# Nanobody design against an Alicyclobacillaceae spore coat protein

Target spore coat protein: MQSHMQQLSHKELGYMADSLTNESILIKECLTLAQQTQIPAVHQLGTELAERHMQHYTHLISVLEQHQQMAPTQPQ

Starting nanobody, numbered sequentially: DVQLVESGGGLVQPGGSLRLSCAYSGSGYVIFGVDWYRQAPGKERELVAGIVLAPPGIADSTNYADSVKGRFTISRDSAKNTVYLQMNSLKPEDTAVYYCNARAARGDEQYKYWGQGTQVTVSS

This is the structural model for those sequences.
């Protein structure tokens, strides 16, 4: 299997940015659910979902940082 | 690894106050949340309070056991990597070893870490 130095295209950066926005919205919505509910099981679910989206958010940032070292300095 | 160090336990009279601290550290880990549990002799470990350490721009989510609502407050100081449990109006039934538990991730893996515990004794 070939190993390539991969640069993110302009379109791929756009999809990654959109994904980060979606994860942020989901984190906020899940934490709002957890904070507003009076039902312990719903609180637990909202908390667990928020933390999964926080993990996804953090992972997306890590990928962007890794490829930022190889990304062009200007849009392509 | 994540390390958790609890402090602030001690002996206090009924109606008194204590503040517990849970200092966390761990290069390469993201800490998503911290819970305080307590365990009295002969009883099961129970959740006391929890906090989700939300990203900047999002309010943290907190929760409390019914037995401590209105008396205990969980908070954090991100600059010090510390979560606090302010315990007011303490009662003898609050006597227990208090443990902090951190929920963490590194890459695709999730981890839970426990502190060593700190003793809280409420007695005349």
């Amino acid at each position: 299997m070939q190993s390539h130095m991969q640069q993110l295209s302009h379109k791929e950066l756009g999809y990654m940015a959109d994904s980060l926005t979606n994860e942020s919205i989901l984190i906020k919505e899940c934490l709002t659910l957890a904070q507003q509910t009076q039902i312990p099981a719903v609180h637990q679910l909202g908390t667990e979902l928020a933390e999964r989206h926080m993990q996804h958010y953090t992972h997306l940032i890590s990928v962007l940082e890794q490829h930022q070292q190889m990304a062009p300095t200007q849009p392509q | 690894d994540v390390q958790l160090v609890e402090s602030g336990g001690g002996l206090v009279q009924p109606g008194g106050s204590l503040r517990l601290s849970c200092a966390y550290s761990g290069s390469g880990y993201v800490i998503f949340g911290v819970d305080w549990y307590r365990q009295a002799p002969g009883k099961e470990r129970e959740l006391v309070a929890g906090i989700v350490l939300a990203p900047p721009g999002i309010a943290d989510s907190t929760n409390y056991a019914d037995s401590v609502k209105g008396r205990f407050t969980i908070s954090r100081d991100s600059a010090k990597n510390t979560v606090y449990l302010q315990m007011n109006s303490l009662k003898p039934e609050d006597t227990a070893v208090y443990y902090c538990n951190a929920r963490a991730a590194r890459g695709d893996e999730q981890y839970k870490y426990w502190g060593q515990g700190t003793q809280v004794t409420v007695s005349s």

All structures and binding changes here are computational predictions, not measurements.

## 1. V30->H/P55->V/Q110->E

Carrying V30->H/P55->V/Q110->E, the nanobody is predicted to bind far more weakly than the starting design, which remains the reference. Binder V30 originally rests on target T58, P55 covers target I27 and M54, and Q110 hydrogen-bonds to target Q55. The candidate cannot be placed reliably, and no single mutation can be blamed.

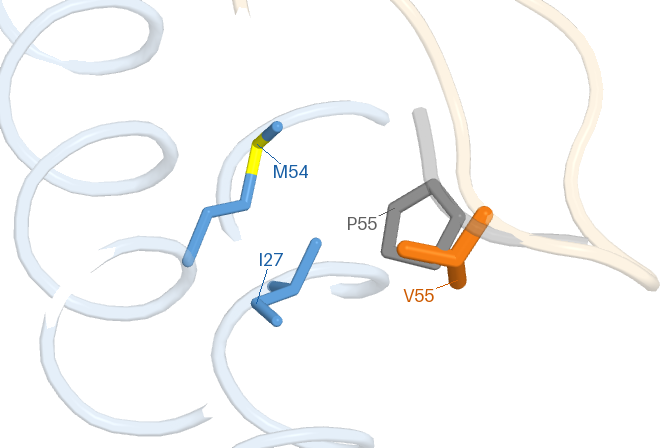
P55->V overlaid on the reference pose near target I27 and M54, with the old side chain gray, the new orange and target residues blue. Only one of the repeated predictions is pictured each time, with dashes for its possible hydrogen bonds; some don't hold up in repeat predictions, and the text doesn't count them.

## 2. A54->G

A54->G seems to diminish predicted affinity sharply. In CDR2, A54 only grazes target L31 and M54, yet glycine leaves no dependable pose. Removing the methyl group may make the loop too flexible.

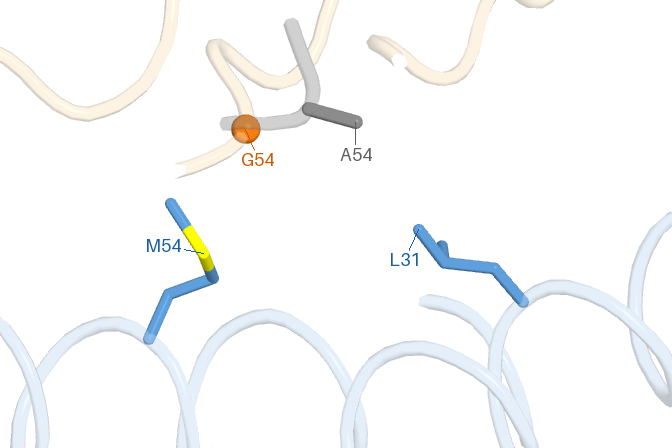
A54->G beside target L31 and M54.

## 3. G33->T

Owing to G33->T, the modelled complex weakens. CDR1 residue G33 lies just within reach of target E51. The threonine's placement is uncertain, but there may be little room here for a side chain.

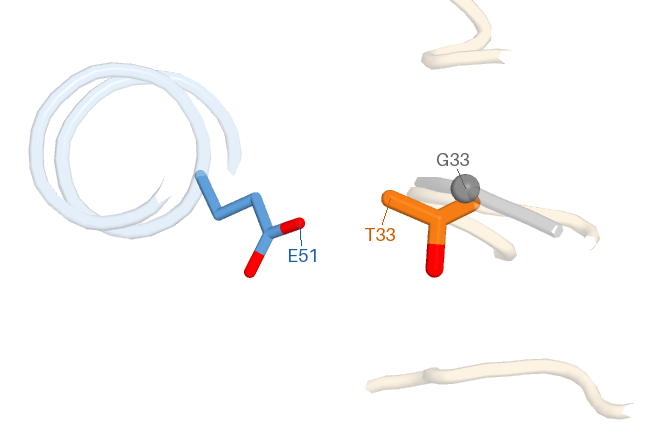
G33->T beside target E51.

## 4. R103->H

With R103->H, the nanobody is expected to be a much weaker binder than the reference. R103 in CDR3 lies against target E51 and forms a salt bridge with it. Histidine, shorter and mostly neutral, probably cannot keep that pairing, and no convincing pose emerges.

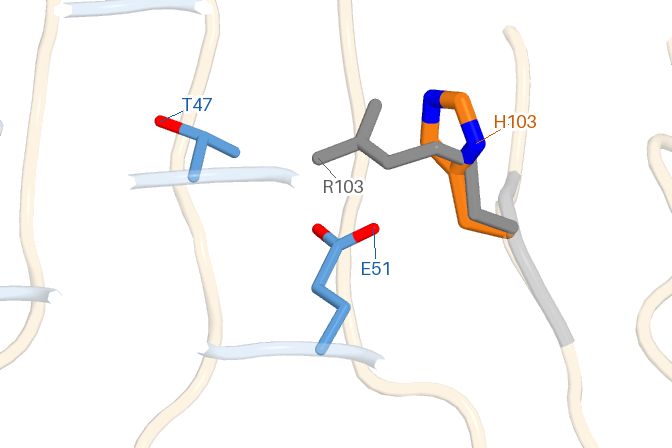
R103->H overlaid on the reference pose near target T47 and E51.

## 5. G107->T

G107->T seems to leave predicted affinity intact and is not kept. Both residues hydrogen-bond to target Q55 through the CDR3 backbone, which may explain why a small side chain is tolerated.

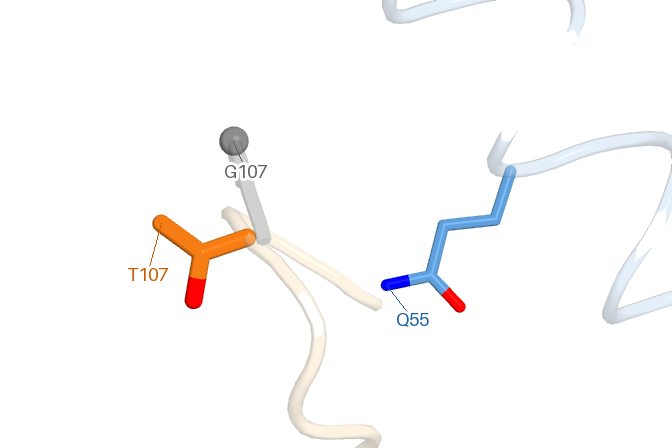
G107->T beside target Q55.

## 6. F32->K

After F32->K, the modelled complex stays about as stable, and the reference stands. Binder F32 spans target E51, M54 and Q55, while lysine keeps only E51 and M54. Its long aliphatic stem may stand in for the ring, and no salt bridge to E51 appears.

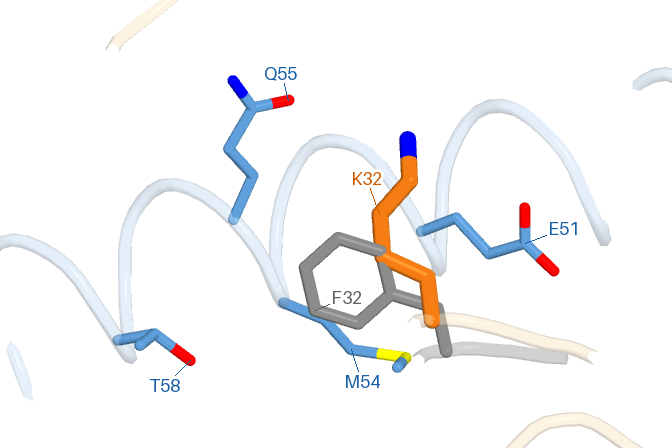
F32->K among target E51, M54, Q55 and T58.

## 7. V30->S/I58->Y/G107->H

Carrying V30->S/I58->Y/G107->H, the candidate is predicted to bind far more weakly. In the reference, V30 meets target T58, I58 lies across target I27 and K28, and the G107 backbone bonds to target Q55. The new rings may crowd the interface, but without a trustworthy pose the cause stays open.

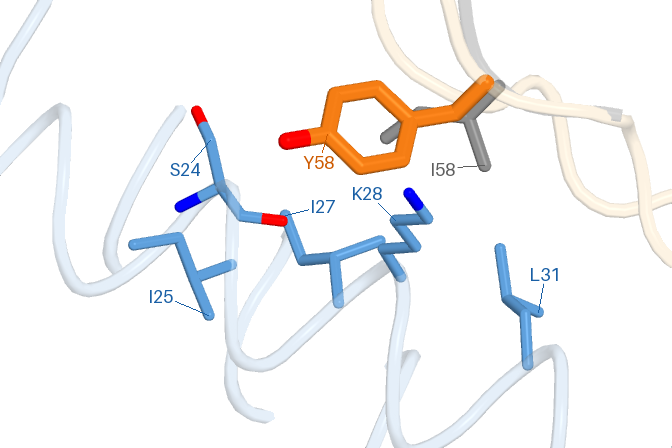
I58->Y near target S24, I27, K28 and L31.

## 8. V30->A

V30->A seems to enhance predicted affinity, and this candidate becomes the reference. In CDR1, valine touches target T58, whereas alanine has no consistent partner in this model. Binder S61 also loses contact with target L31. These losses do not explain the gain.

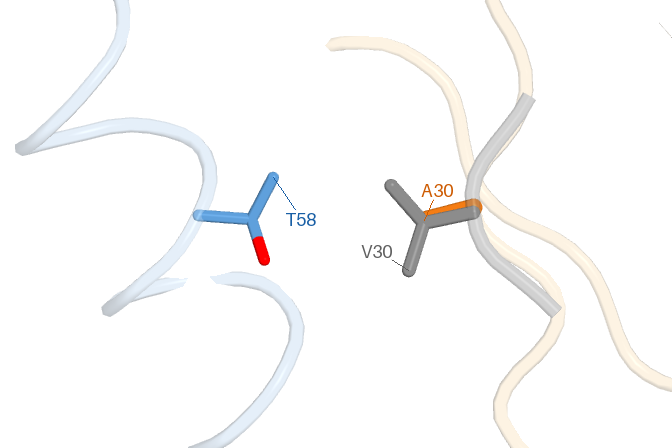
V30->A beside target T58.

## 9. G33->R

Owing to G33->R, the modelled complex weakens greatly. Glycine's slight contact with target E51 gives way to an uncertain pose, despite arginine's complementary charge. Together with the threonine result, this suggests that the position needs glycine's small size or backbone freedom.

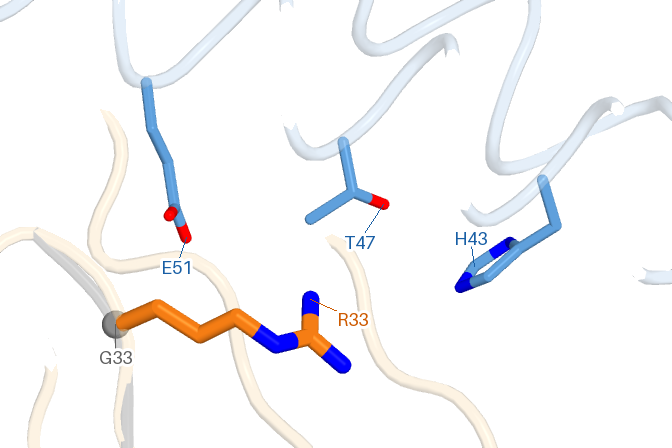
G33->R overlaid on the reference pose near target H43, T47 and E51.

## 10. G107->F

With G107->F, the nanobody is expected to bind much more weakly. Glycine offers a backbone hydrogen bond to target Q55, while the phenylalanine candidate has no reliable placement. Since threonine is tolerated, the ring's bulk is a likelier cause than the loss of glycine itself.

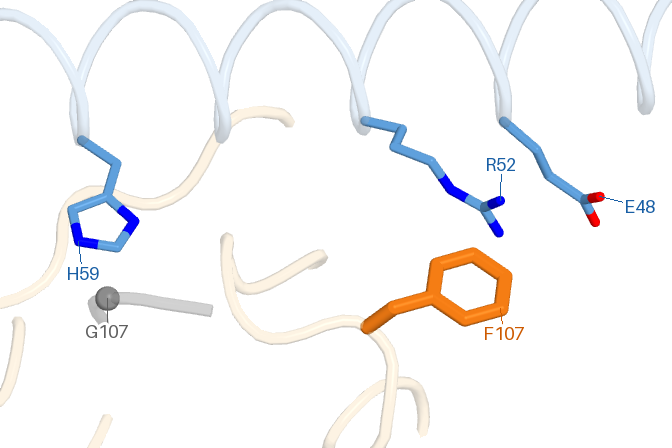
G107->F overlaid on the reference pose near target E48, R52 and H59.

## 11. F32->H

F32->H appears to raise computed affinity and joins A30 in the reference. Histidine gives up packing against target E51, keeps M54 and Q55, and adds a hydrogen bond to target T58. Binder Q110 also trades its hydrogen bond to target Q55 for one to the E51 backbone. A ring that both packs and hydrogen-bonds may suit this partly polar patch.

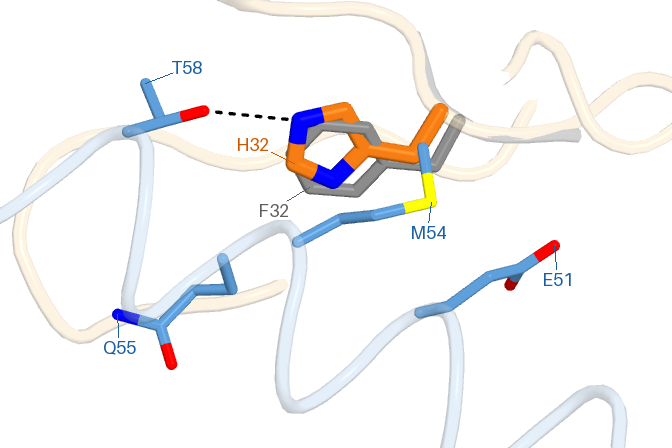
F32->H among target E51, M54, Q55 and T58.

## 12. P55->D/A105->T/D108->N

Owing to P55->D/A105->T/D108->N, the predicted complex weakens severely. In the reference, P55 covers target I27 and M54, A105 meets target Q55, and D108 skims target Q55 and H59. The new pose is unresolved. Placing aspartate against nonpolar residues is plausibly costly, though its effect is not isolated.

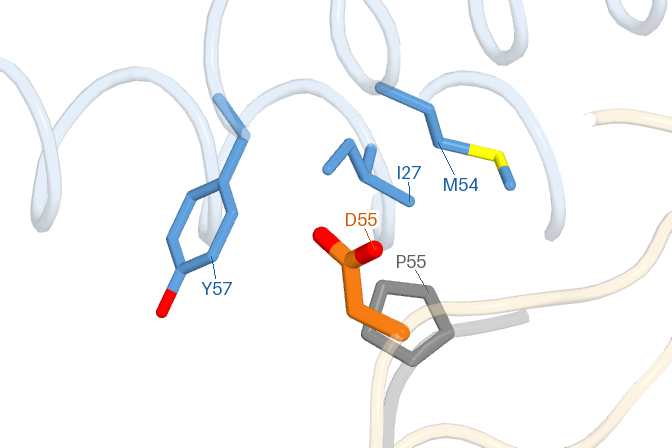
P55->D overlaid on the reference pose near target I27, M54 and Y57.

## 13. Q110->R

Carrying Q110->R, the nanobody is predicted to bind about as well as the reference, which is retained. Arginine still lies against target R52 and Q55, but loses glutamine's hydrogen bonds to R52 and the E51 backbone and brings a like charge near R52. A new bond from the binder's E109 backbone to target Q55 may compensate.

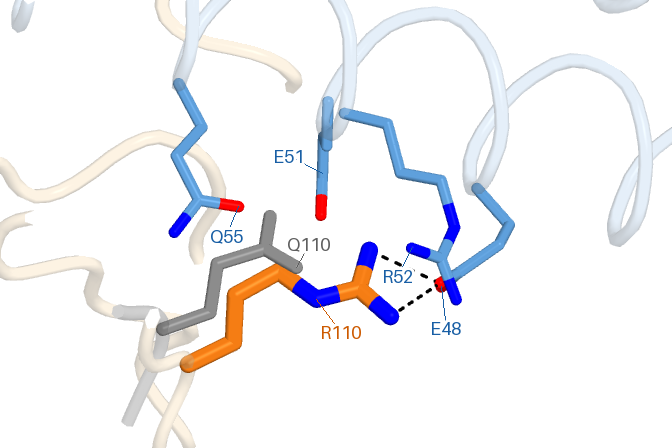
Q110->R among target E48, E51, R52 and Q55.

## 14. H32->L/V52->I/G57->F

H32->L/V52->I/G57->F seems to leave computed affinity unchanged and is not adopted. L32 contacts target E51 and M54, giving up histidine's hold on Q55 and T58. I52 adds target E51 to valine's L31 and M54, and F57 brushes target K28 where glycine had no steady partner. Packing gained elsewhere in CDR2 may be offset by hydrogen bonds lost from binder G107 and Q110.

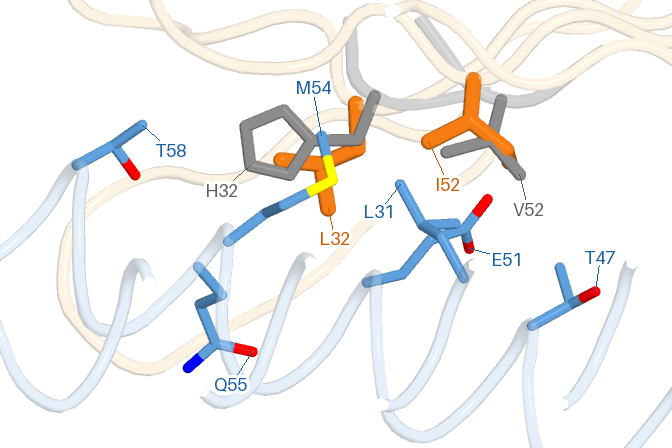
V52->I and H32->L near target L31, E51, M54, Q55 and T58.

## 15. A54->N/E109->S/Q110->D

Owing to A54->N/E109->S/Q110->D, the modelled complex becomes far weaker. Binder A54 and E109 touch the target only lightly, while Q110 hydrogen-bonds to target R52 and the E51 backbone. No credible pose remains. Aspartate might repel target E51, or asparagine might crowd target L31 and M54, but the effects cannot be separated.

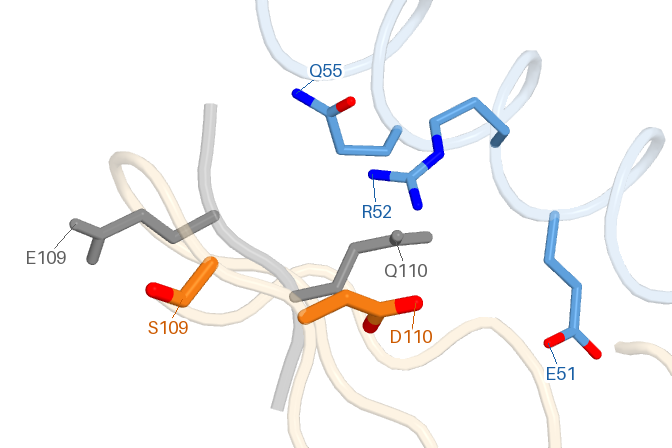
Q110->D and E109->S overlaid on the reference pose near target E51, R52 and Q55.

## 16. H32->L/P55->I/Q110->R

Carrying H32->L/P55->I/Q110->R, the candidate is predicted to bind more strongly and becomes the reference. L32 loses the hydrogen bond to target T58 but covers E51 as well as M54 and Q55. I55 reaches target S24, I27 and Y57, where proline met I27 and M54. R110 leaves target R52, forming a salt bridge with E51 and a hydrogen bond with Q55. The backbones of binder D108 and E109 also bond to Q55, and binder S61 regains target L31.

Neither R110 alone nor L32 in candidate 14 brings a gain, so the benefit may come from I55 or from the combination.

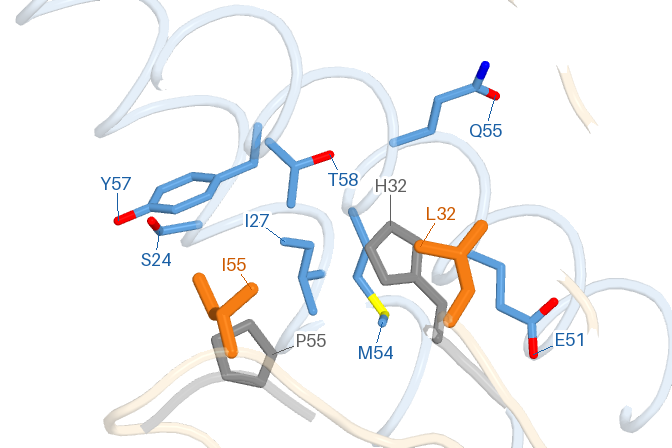
H32->L and P55->I near target S24, I27, E51, M54, Q55 and Y57.

## 17. A105->I

A105->I seems to diminish predicted affinity greatly. Isoleucine keeps alanine's contact with target Q55 and adds T58, but binder A30, L32 and S61 lose their packing against target T58, Q55 and Q35, respectively. The larger side chain may wedge the surfaces apart.

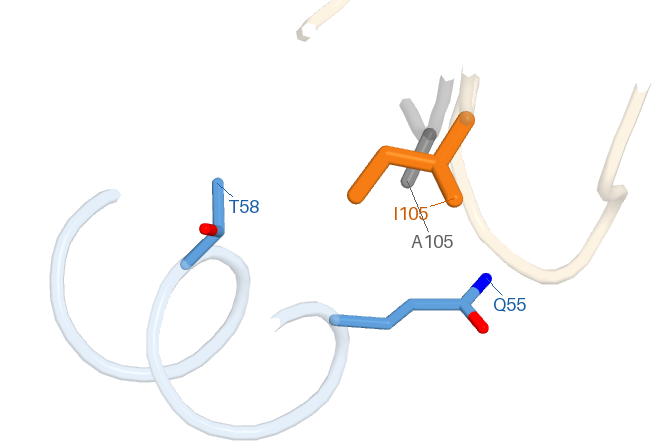
A105->I beside target Q55 and T58.

## 18. A30->V/I55->P/R110->T

After A30->V/I55->P/R110->T, the modelled complex holds about as well, and the reference is unchanged. Both A30 and V30 touch target T58 here, and P55 returns to target I27 and M54, leaving S24 and Y57. T110 rests on target Q55 without arginine's salt bridge or hydrogen bond, and the backbone bonds from binder D108 and E109 disappear. The contacts do not explain why these losses cost so little.

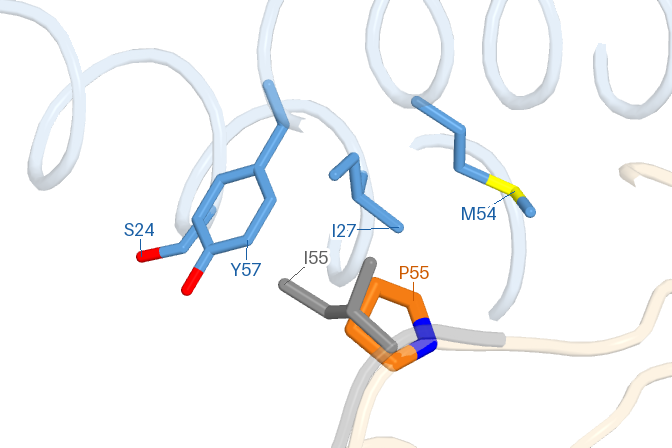
I55->P among target S24, I27, M54 and Y57.

## 19. A30->L/A105->H/D108->Q

With A30->L/A105->H/D108->Q, the nanobody is expected to bind far more weakly. In the reference, A30 meets target T58, while A105 and the D108 backbone engage target Q55. The candidate's pose is uncertain. Crowding at binder position 105 would fit candidate 17, though the other mutations may contribute.

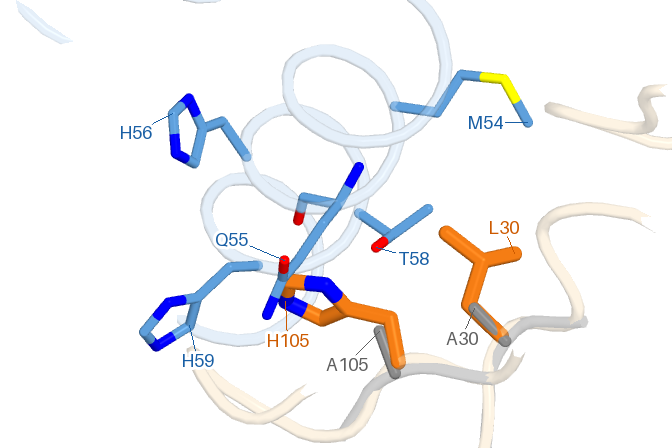
A105->H and A30->L overlaid on the reference pose near target Q55, T58 and H59.

## The resulting design

Candidate 16 is the best overall, carrying V30->A/F32->L/P55->I/Q110->R relative to the start. It is predicted to bind far better than the starting nanobody, with moderate confidence in the modelled interface.

Final sequence: DVQLVESGGGLVQPGGSLRLSCAYSGSGYAILGVDWYRQAPGKERELVAGIVLAIPGIADSTNYADSVKGRFTISRDSAKNTVYLQMNSLKPEDTAVYYCNARAARGDERYKYWGQGTQVTVSS

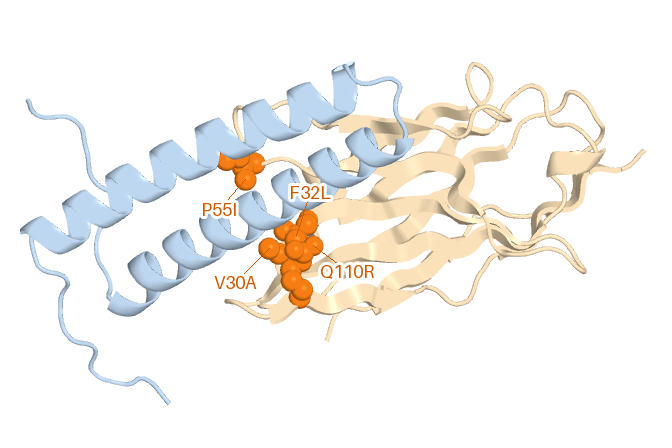
The whole complex, with the target pale blue, the binder pale orange and the mutated side chains as orange spheres.

## What the predictions favor

The predictions favor nonpolar side chains at binder positions 52, 55 and 58, covering the helical surface around target I27, L31, M54 and Y57. Framework S61 and N63 extend the interface to target Q35 and H43. Binder position 32 accepts varied side chains that reach target M54, with leucine in the best design. Alanine helps at position 30, though valine also works in a later combination.

In CDR3, the models favor R103 paired with target E51, a small A105, and a backbone at 107 to 109 that can hydrogen-bond to target Q55. Arginine at 110 can also pair with E51, but appears dispensable.

The changes to avoid are replacing binder G33, trimming A54 to glycine, swapping R103 for histidine, adding bulk at 105 and placing a large ring at 107. Acidic residues at binder positions 55 and 110 are also suspect, although they appear only alongside other mutations.